Engineer: What is the target?

Analyst: YtkD, a nucleoside triphosphatase from Bacillaceae, possibly just one domain of it. The site consists mostly of strands and loops, with charged groups beside a hydrophobic patch.

Engineer: The target sequence is MYQFQDQNDCQVRLTFEEPGFVKNAKHIWVVCRYNGSWLLTRHKMRGLEFPGGKVEKGETLVDAAKREVREETGAEIEALHFIGQYEVKCGQSIMYKTIFFATISNVAKKTYYYETNGPVLLEELPAELSSQSEFSFIMKDQVLTYTMEQINKLQLI

The starting binder, a nanobody numbered sequentially, is QVQLVESGGGPVEAGGSLRLSCAASGRNINRYYIAWFRQAPGKEREFLSVLAWSNGRTSIADSVKGRFTMSRDPAKITVYLQMNGLKPEDTAVYYCAAQPTALSDSLTDEDDYYDWGQGTQVTVSS

Modelled complex:
Amino acid sequence: MYQFQDQNDCQVRLTFEEPGFVKNAKHIWVVCRYNGSWLLTRHKMRGLEFPGGKVEKGETLVDAAKREVREETGAEIEALHFIGQYEVKCGQSIMYKTIFFATISNVAKKTYYYETNGPVLLEELPAELSSQSEFSFIMKDQVLTYTMEQINKLQLI
Amino acid sequence: QVQLVESGGGPVEAGGSLRLSCAASGRNINRYYIAWFRQAPGKEREFLSVLAWSNGRTSIADSVKGRFTMSRDPAKITVYLQMNGLKPEDTAVYYCAAQPTALSDSLTDEDDYYDWGQGTQVTVSS
């Protein structure tokens, strides 16, 4: 279990144990891999980030992951792996996000990507993301760093 | 936590214009998204626009794109909603709302906004 602060000085707890801190986290975040590249989306307000969002009524976490990836990038998930869960605490407000790793089978062009401007493929992520203004703040703390270490540990890439 | 106070509502004739203000106060305003919503009688609350305080970037709902614009005045710690070409169907209570960027998920879902103003009534006569 890890503890640190994010870019907004909120307290973060991160675990790689399943199911994590809570069974019914309301948010998902999906680290996507397509043909040897990382598949991100360009959020209209936040910038470049891995896709994610809220679990809607009646959805499983897996359903939400598939839907959000398709909506924000046009991508179809081939395989989906639970990685972990993190808690973000800002004052009295708390949010839980479930982290998945996904391999992608196909990316289809769409005319509408909801809150994003669609997919972005990167062969590699910049070494110093915290200094890169085009990246979303959610890419700029240790959640991503530890998640990538765990993905490598599990030999998923 | 921010406190939000809307003003500038009132009666206006169809085709007219109105500018709403939302005065904000609280710690670390630059770590918030500020949004405008409206609620017409008997309808659910509708997202209109959102502004990232830190850099002034905005997004406008398709239903009002071209007629409504959002802006800020950092000196007065105030956001504005400029409404042009007003129609009777724009009659509603208009709300200002805030969500922390750290807890940001959906920018259009009212349930993700934790701080709300009291609202200001806009009434568009035909």
């Amino acid at each position: 279990m890890y503890q640190f602060q994010d870019q907004n000085d909120c307290q973060v707890r991160l675990t790689f144990e399943e199911p994590g801190f809570v069974k019914n986290a309301k948010h998902i975040w999906v680290v996507c891999r397509y043909n040897g590249s990382w598949l991100l989306t360009r959020h209209k307000m936040r910038g470049l980030e891995f896709p994610g969002g809220k679990v809607e009524k009646g959805e499983t976490l897996v359903d939400a992951a598939k839907r959000e990836v398709r909506e924000e990038t046009g991508a179809e998930i081939e395989a989906l792996h639970f990685i972990g869960q993190y808690e973000v605490k800002c004052g009295q407000s708390i949010m839980y996000k479930t982290i998945f790793f996904a391999t992608i089978s196909n990316v289809a062009k769409k005319t509408y990507y909801y809150e994003t401007n669609g997919p972005v493929l990167l062969e590699e992520l910049p070494a110093e993301l915290s200094s890169q203004s085009e990246f979303s703040f959610i890419m700029k703390d240790q959640v991503l760093t530890y998640t990538m270490e765990q993905i490598n540990k599990l030999q998923l890439i | 936590q921010v406190q939000l106070v809307e003003s500038g509502g009132g009666p206006v004739e169809a085709g007219g214009s109105l500018r709403l203000s939302c005065a904000a106060s609280g710690r670390n305003i630059n770590r918030y998204y500020i949004a405008w919503f409206r609620q017409a009688p008997g309808k659910e609350r509708e997202f209109l626009s959102v502004l990232a305080w830190s850099n002034g970037r905005t997004s406008i709902a398709d239903s009002v794109k071209g007629r409504f614009t959002m802006s800020r005045d950092p000196a007065k710690i105030t956001v504005y909603l400029q409404m042009n070409g007003l129609k009777p169907e724009d009659t509603a209570v208009y709300y200002c709302a805030a969500q922390p960027t750290a807890l940001s998920d959906s920018l259009t879902d009212e349930d993700d906004y934790y701080d709300w103003g009291q609202g200001t009534q806009v009434t568009v006569s035909s």

How do they meet?

Analyst: CDR1 reaches the target's Asn8 and Asp9, CDR1 and CDR2 cover its Met45, and CDR3 supplies the remaining contacts. All structures and binding effects here are computed estimates, untested by experiment. Mutated residues are always the binder's, and their partners the target's. The parent is the best design so far.

Engineer: The first mutant has aspartate in place of Thr101, valine in place of Leu107 and glutamate in place of Asp111. Thr101 hydrogen-bonds to Asn8, Leu107 contacts His43, Met45 and Glu115, and Asp111 grazes Lys54. Should I expect a boost in binding?

Analyst: No, expect a decline. Asp101 keeps Asn8 and adds Phe137, but Glu111 has no stable partner and Val107 holds only Met45. Valine may be too short.

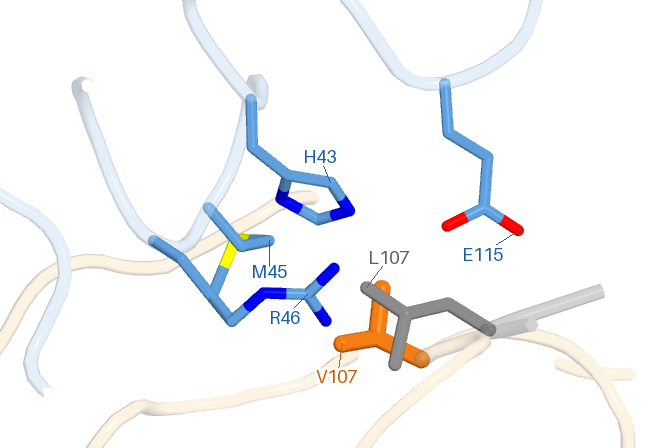
Valine in place of Leu107 near His43, Met45 and Glu115, with the old side chain gray, the new orange and the target blue. Here and below, any dashes link polar atoms that lie close in one sampled model; the text goes by what most predictions agree on, which may be fewer bonds.

Engineer: Take asparagine in place of Arg31, serine in place of Ala52 and isoleucine in place of Thr101. Arg31 contacts Asn8 and salt-bridges Asp9, Ala52 skims Met45, and Thr101 bonds to Asn8. Is this stickier?

Analyst: No, about equally sticky in the predictions. Asn31 loses the salt bridge, Ser52 changes little, and Ile101 lies against Asn8 and Phe137. Hydrophobic contact may offset the lost polar bonds.

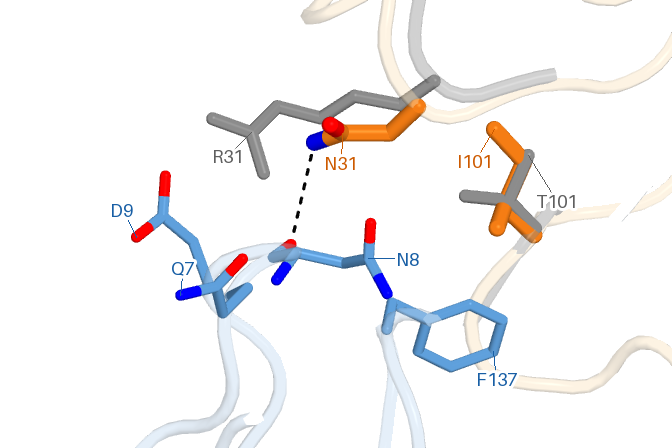
Asparagine in place of Arg31 and isoleucine in place of Thr101, with Asn8, Asp9 and Phe137.

Engineer: Consider tryptophan in place of Leu51, aspartate in place of Ser104 and tryptophan in place of Asp112. Leu51 brushes Met45, Ser104 hydrogen-bonds to Arg46, and Asp112 pairs with Lys54. Is the effect on affinity positive, negative or null?

Analyst: The predicted effect is strongly negative. No reliable binding arrangement emerges, so contacts cannot explain it.

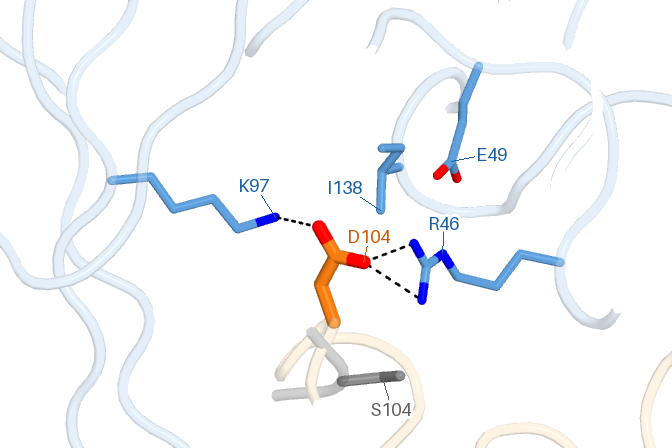
Aspartate in place of Ser104, with Arg46 and Lys97.

Engineer: What would you expect from glutamine in place of Arg31, asparagine in place of Tyr33 and tryptophan in place of Leu103? Arg31 holds Asn8 and Asp9, Tyr33 touches Met45, and Leu103 nestles among Val88, Cys90, Ser93 and Met95.

Analyst: Binding is predicted to weaken. The modeled placement is uncertain, so crowding by tryptophan is only a guess.

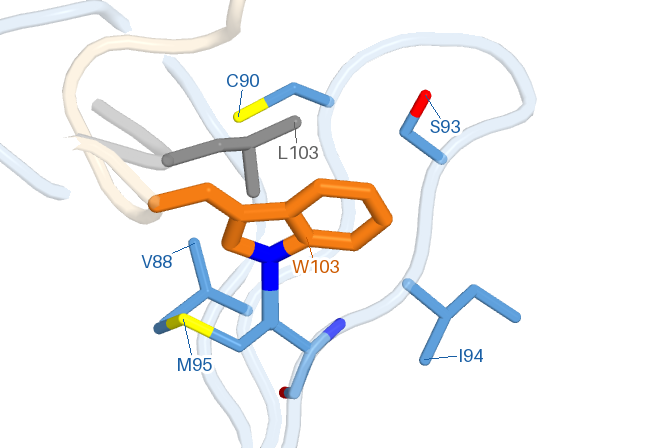
Tryptophan in place of Leu103, with Val88, Cys90 and Met95.

Engineer: Take serine in place of Asp105, proline in place of Leu107 and glycine in place of Asp109. Asp105 contacts His27, Arg46, Gly53 and Lys54, Leu107 meets His43, Met45 and Glu115, and Asp109 salt-bridges Lys54. Does this reduce affinity?

Analyst: Yes, a reduction is predicted. Ser105 only grazes the target, Gly109 disengages, and Pro107 keeps just Met45. Proline has no backbone NH to offer Glu115, and removing acids probably hurts beside the target's Arg46 and Lys54.

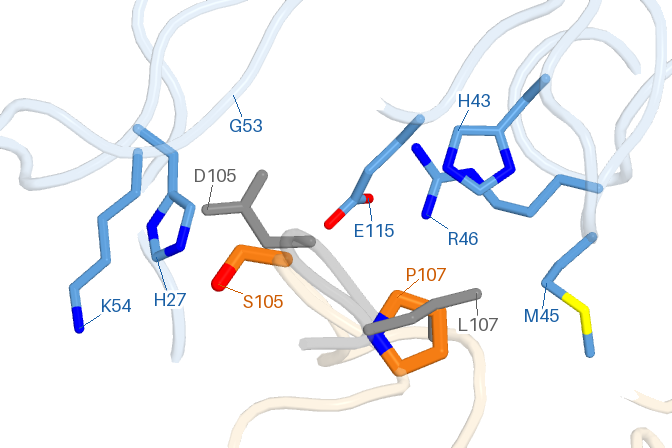
Serine in place of Asp105 and proline in place of Leu107, with His27, Met45, Arg46 and Glu115.

Engineer: Should I expect a boost from valine in place of Ala52, phenylalanine in place of Arg57 and isoleucine in place of Leu103? Ala52 skims Met45, Arg57 rests on it, and Leu103 occupies the Val88 patch.

Analyst: No, expect a steep decline. With no trustworthy model of the complex, the cause stays unclear.

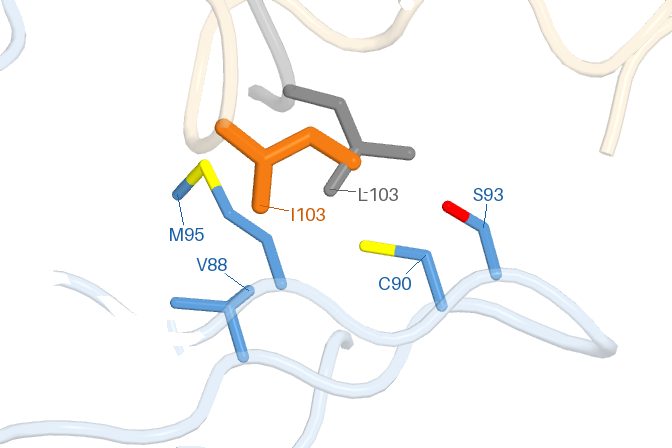
Isoleucine in place of Leu103, with Val88, Cys90 and Met95.

Engineer: Is it stickier with valine in place of Arg31, isoleucine in place of Thr58 and glutamine in place of Asp111? Arg31 holds Asn8 and Asp9, while Thr58 grazes Met45 and Asp111 grazes Lys54.

Analyst: No, it is expected to be less sticky. Val31 touches Asn8 without polar bonds, Ile58 adds nothing, and Gln111 has no partner. Binder Asp105 and Ser106 also lose hydrogen bonds, so the cost may be spread out.

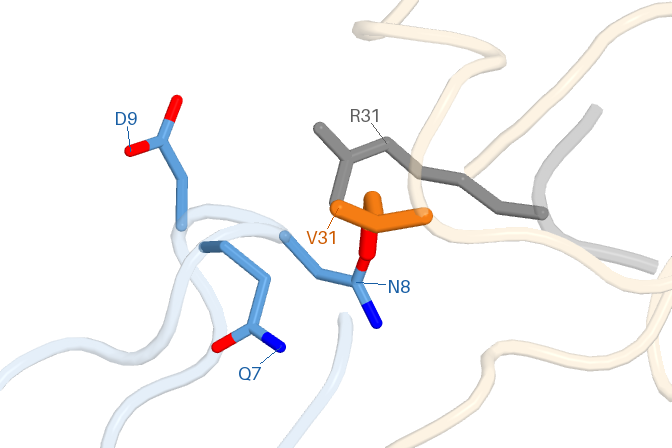
Valine in place of Arg31, with Asn8 and Asp9.

Engineer: Consider lysine in place of Arg57, histidine in place of Pro100 and valine in place of Thr101. Arg57 rests on Met45, Pro100 has no stable partner, and Thr101 bonds to Asn8. Positive, negative or null?

Analyst: Positive in the predictions, so this mutant becomes the parent. Lys57 keeps Met45 and hydrogen-bonds to the Lys44 backbone, His100 reaches Cys90, and Val101 meets Phe137. These gains seem to outweigh hydrogen bonds lost to Asn8, Arg46 and His27, though no single mutation can be credited.

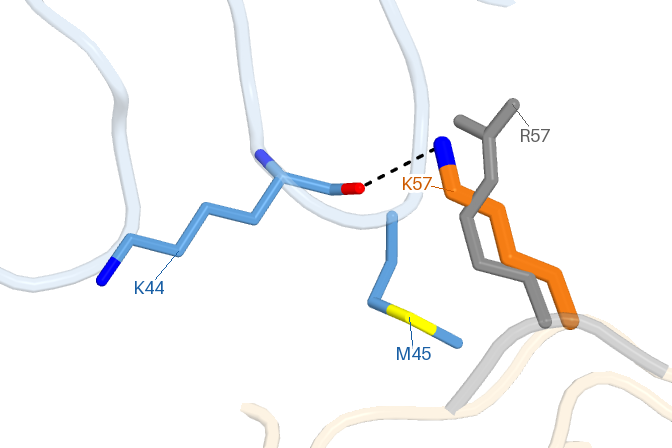
Lysine in place of Arg57, with Lys44 and Met45.

Engineer: What would you expect from proline in place of Glu110 and glutamate in place of Asp112? Glu110 makes no lasting contact, and Asp112 salt-bridges Lys54.

Analyst: Binding is predicted to strengthen greatly, and this becomes the parent. The longer Glu112 hydrogen-bonds to His27 while lying against Lys54. Binder Asp105 gains a salt bridge with Arg46, despite nearing the target's Glu72, and binder Leu103 trades Met95 for Ile94. Pro110 stays off the target but may stiffen the loop. Either mutation could be responsible.

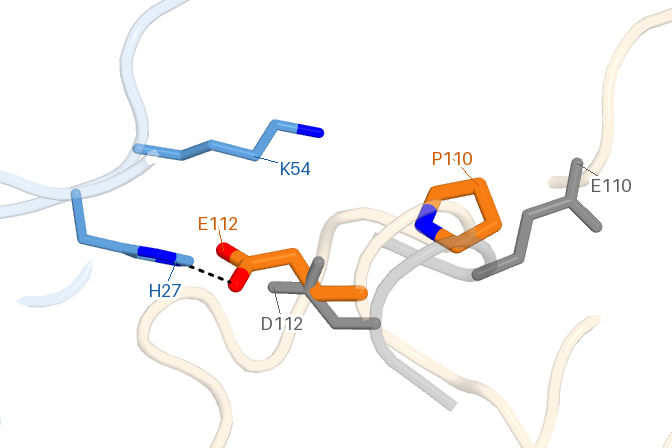
Glutamate in place of Asp112 and proline in place of Glu110, with His27 and Lys54.

Engineer: Take glycine in place of Ala102 and proline in place of Thr108. Ala102 touches Asn8, and Thr108 hydrogen-bonds to Glu115. Does this reduce affinity?

Analyst: Yes, the predicted affinity is lower. Gly102 only brushes the target, and Pro108 touches Glu115 without bonding. Binder Asp105 loses its Arg46 salt bridge. The missing methyl and hydroxyl may both help seat the loop.

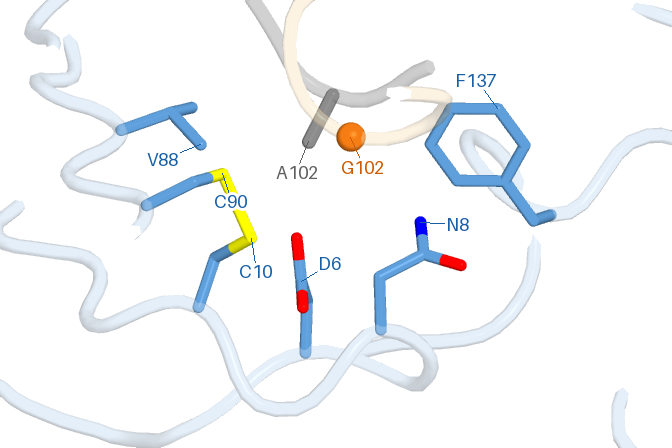
Glycine in place of Ala102, with Asn8, Cys10 and Cys90.

Engineer: Should I expect a boost from asparagine in place of Arg31, arginine in place of Lys57 and arginine in place of His100? Arg31 holds Asn8 and Asp9, Lys57 holds Lys44 and Met45, and His100 touches Cys90.

Analyst: No, expect a sharp decline. Arg100 keeps Cys90 and bonds to the Asn8 backbone, but links to Asp9 and Lys44 vanish, as does binder Asp105's salt bridge with Arg46. Asn31 was tolerated in an earlier combination, so the other mutations may matter more.

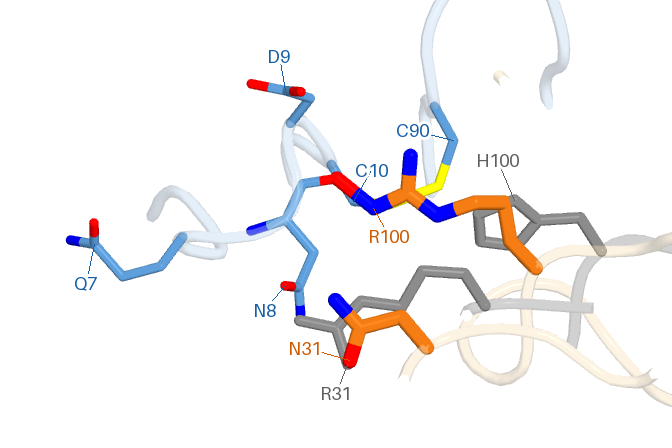
Arginine in place of His100 and asparagine in place of Arg31, with Asn8, Asp9 and Cys90.

Engineer: Is it stickier with valine in place of Thr58 and isoleucine in place of Ser106? Thr58 skims Met45, and Ser106 hydrogen-bonds to Glu115.

Analyst: No, predicted to be less sticky. Val58 remains marginal, and Ile106 lies against Gly53 instead. The target's carboxylate probably favors a hydroxyl there.

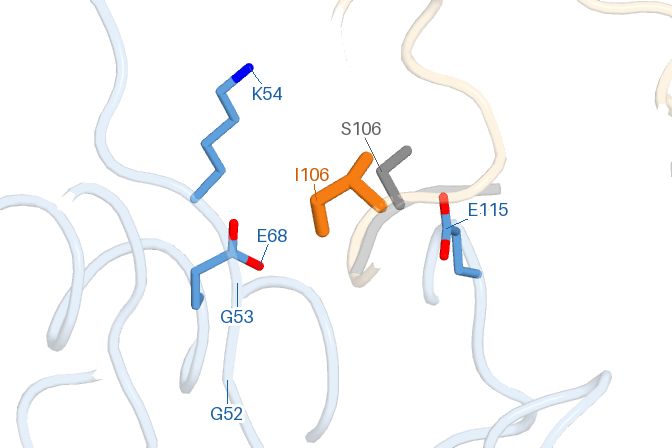
Isoleucine in place of Ser106, with Gly53 and Glu115.

Engineer: Consider tyrosine in place of Arg31, tyrosine in place of Ala52 and alanine in place of Ser59. Arg31 holds Asn8 and Asp9, Ala52 grazes Met45, and Ser59 rests on it. Positive, negative or null?

Analyst: Negative, by prediction. Tyr31 covers Asn8 and Asp9 without a salt bridge, and Tyr52 reaches Met45 as Ala59 withdraws. Binder Lys57 loses Lys44, and binder Leu103 leaves Val88 and Ile94, suggesting the rings shift the fit.

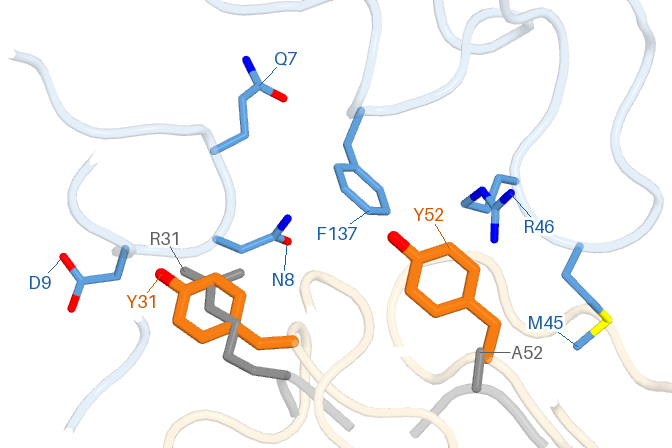
Tyrosines in place of Arg31 and Ala52, with Asn8, Asp9 and Met45.

Engineer: What would you expect from asparagine in place of Lys57, tryptophan in place of Ser104 and glutamate in place of Asp109? Lys57 holds Lys44 and Met45, Ser104 brushes Met95, and Asp109 pairs with Lys54 near Glu56.

Analyst: Binding is predicted to be far weaker. Asn57 hardly reaches Met45, Glu109 disengages, and Trp104 meets His27. Its bulk may displace CDR3, since binder Val101 loses Phe137 and binder Asp105 loses its Arg46 salt bridge.

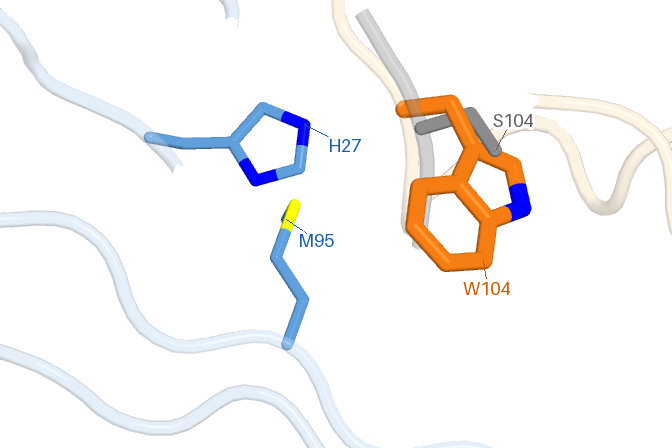
Tryptophan in place of Ser104, with His27 and Met95.

Engineer: Take phenylalanine in place of Tyr33 and arginine in place of Leu103. Tyr33 now grazes Met45 and Arg46, and Leu103 contacts Val88, Cys90, Ser93 and Ile94. Does this reduce affinity?

Analyst: Yes, a large reduction is predicted. Phe33 sits closer to both partners. Arg103 bonds to Ser93 and touches Cys90 and Met95, but abandons Val88 and Ile94. A charge probably suits this greasy patch poorly.

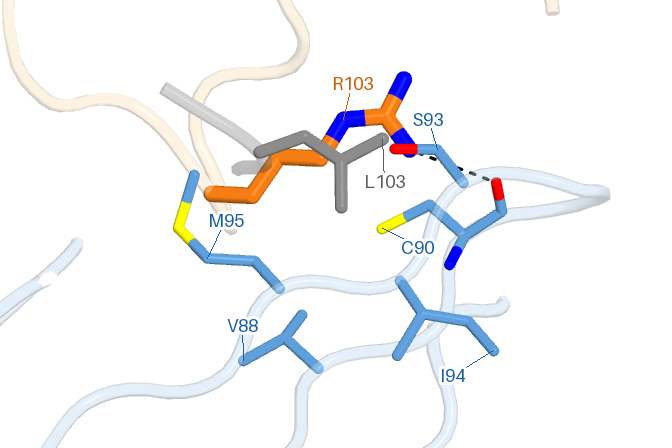
Arginine in place of Leu103, with Val88, Ser93 and Ile94.

Engineer: Should I expect a boost from isoleucine in place of Tyr33, glutamine in place of Lys57 and valine in place of Leu107? Tyr33 grazes Met45 and Arg46, Lys57 holds Lys44 and Met45, and Leu107 contacts His43, Met45 and Glu115.

Analyst: No, expect a decline. Gln57 preserves lysine's contacts, but Ile33 disengages and Val107 loses Met45. Again, valine seems too short to span His43 and Met45.

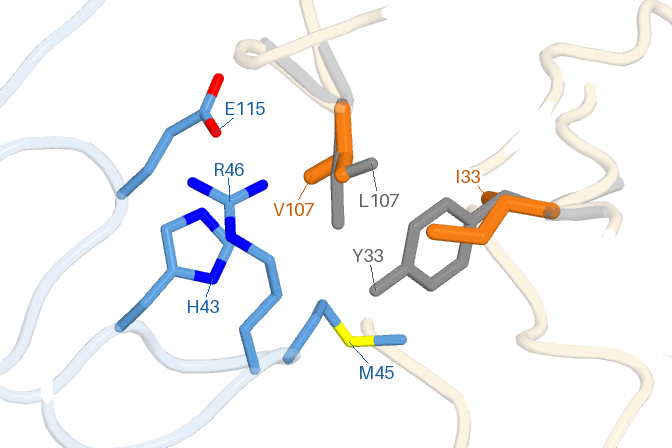
Valine in place of Leu107 and isoleucine in place of Tyr33, with His43, Met45 and Arg46.

Engineer: Which design is best overall?

Analyst: The one carrying Lys57, His100, Val101, Pro110 and Glu112. It is predicted to bind far better than the start, with a confidently modeled interface. Its sequence is QVQLVESGGGPVEAGGSLRLSCAASGRNINRYYIAWFRQAPGKEREFLSVLAWSNGKTSIADSVKGRFTMSRDPAKITVYLQMNGLKPEDTAVYYCAAQHVALSDSLTDPDEYYDWGQGTQVTVSS

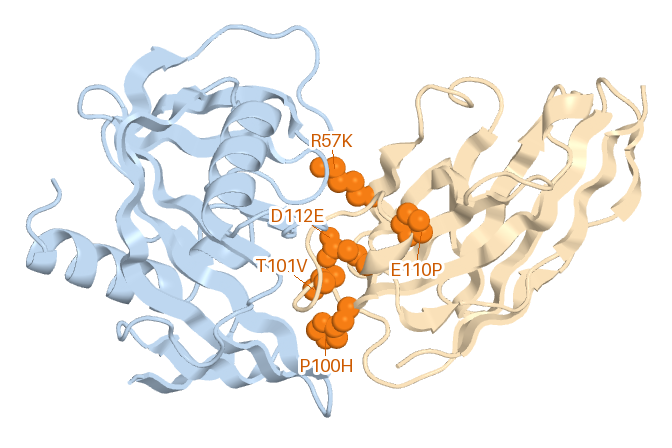
The final complex, target pale blue and binder pale orange, with side chains changed from the start as orange spheres.

Engineer: What does this target want from a binder?

Analyst: The predictions favor a CDR3 combining hydrophobic anchors with well-placed acids. That means Leu103 on the target's Val88 patch, Leu107 spanning its His43 and Met45, Val101 against its Phe137, and His100 against its Cys90. Binder Asp105 pairs with the target's Arg46 and Lys97, while Asp109 and Glu112 engage its Lys54 and His27. The hydroxyls of binder Ser106 and Thr108 serve the target's Glu115. Outside CDR3, Lys57 reaches the target's Lys44 backbone and Met45, and Arg31 its Asp9.

The predictions disfavor replacing either leucine, removing those acids or hydroxyls, and putting bulk at binder position 104. Since mutations came in groups, each preference is an inference.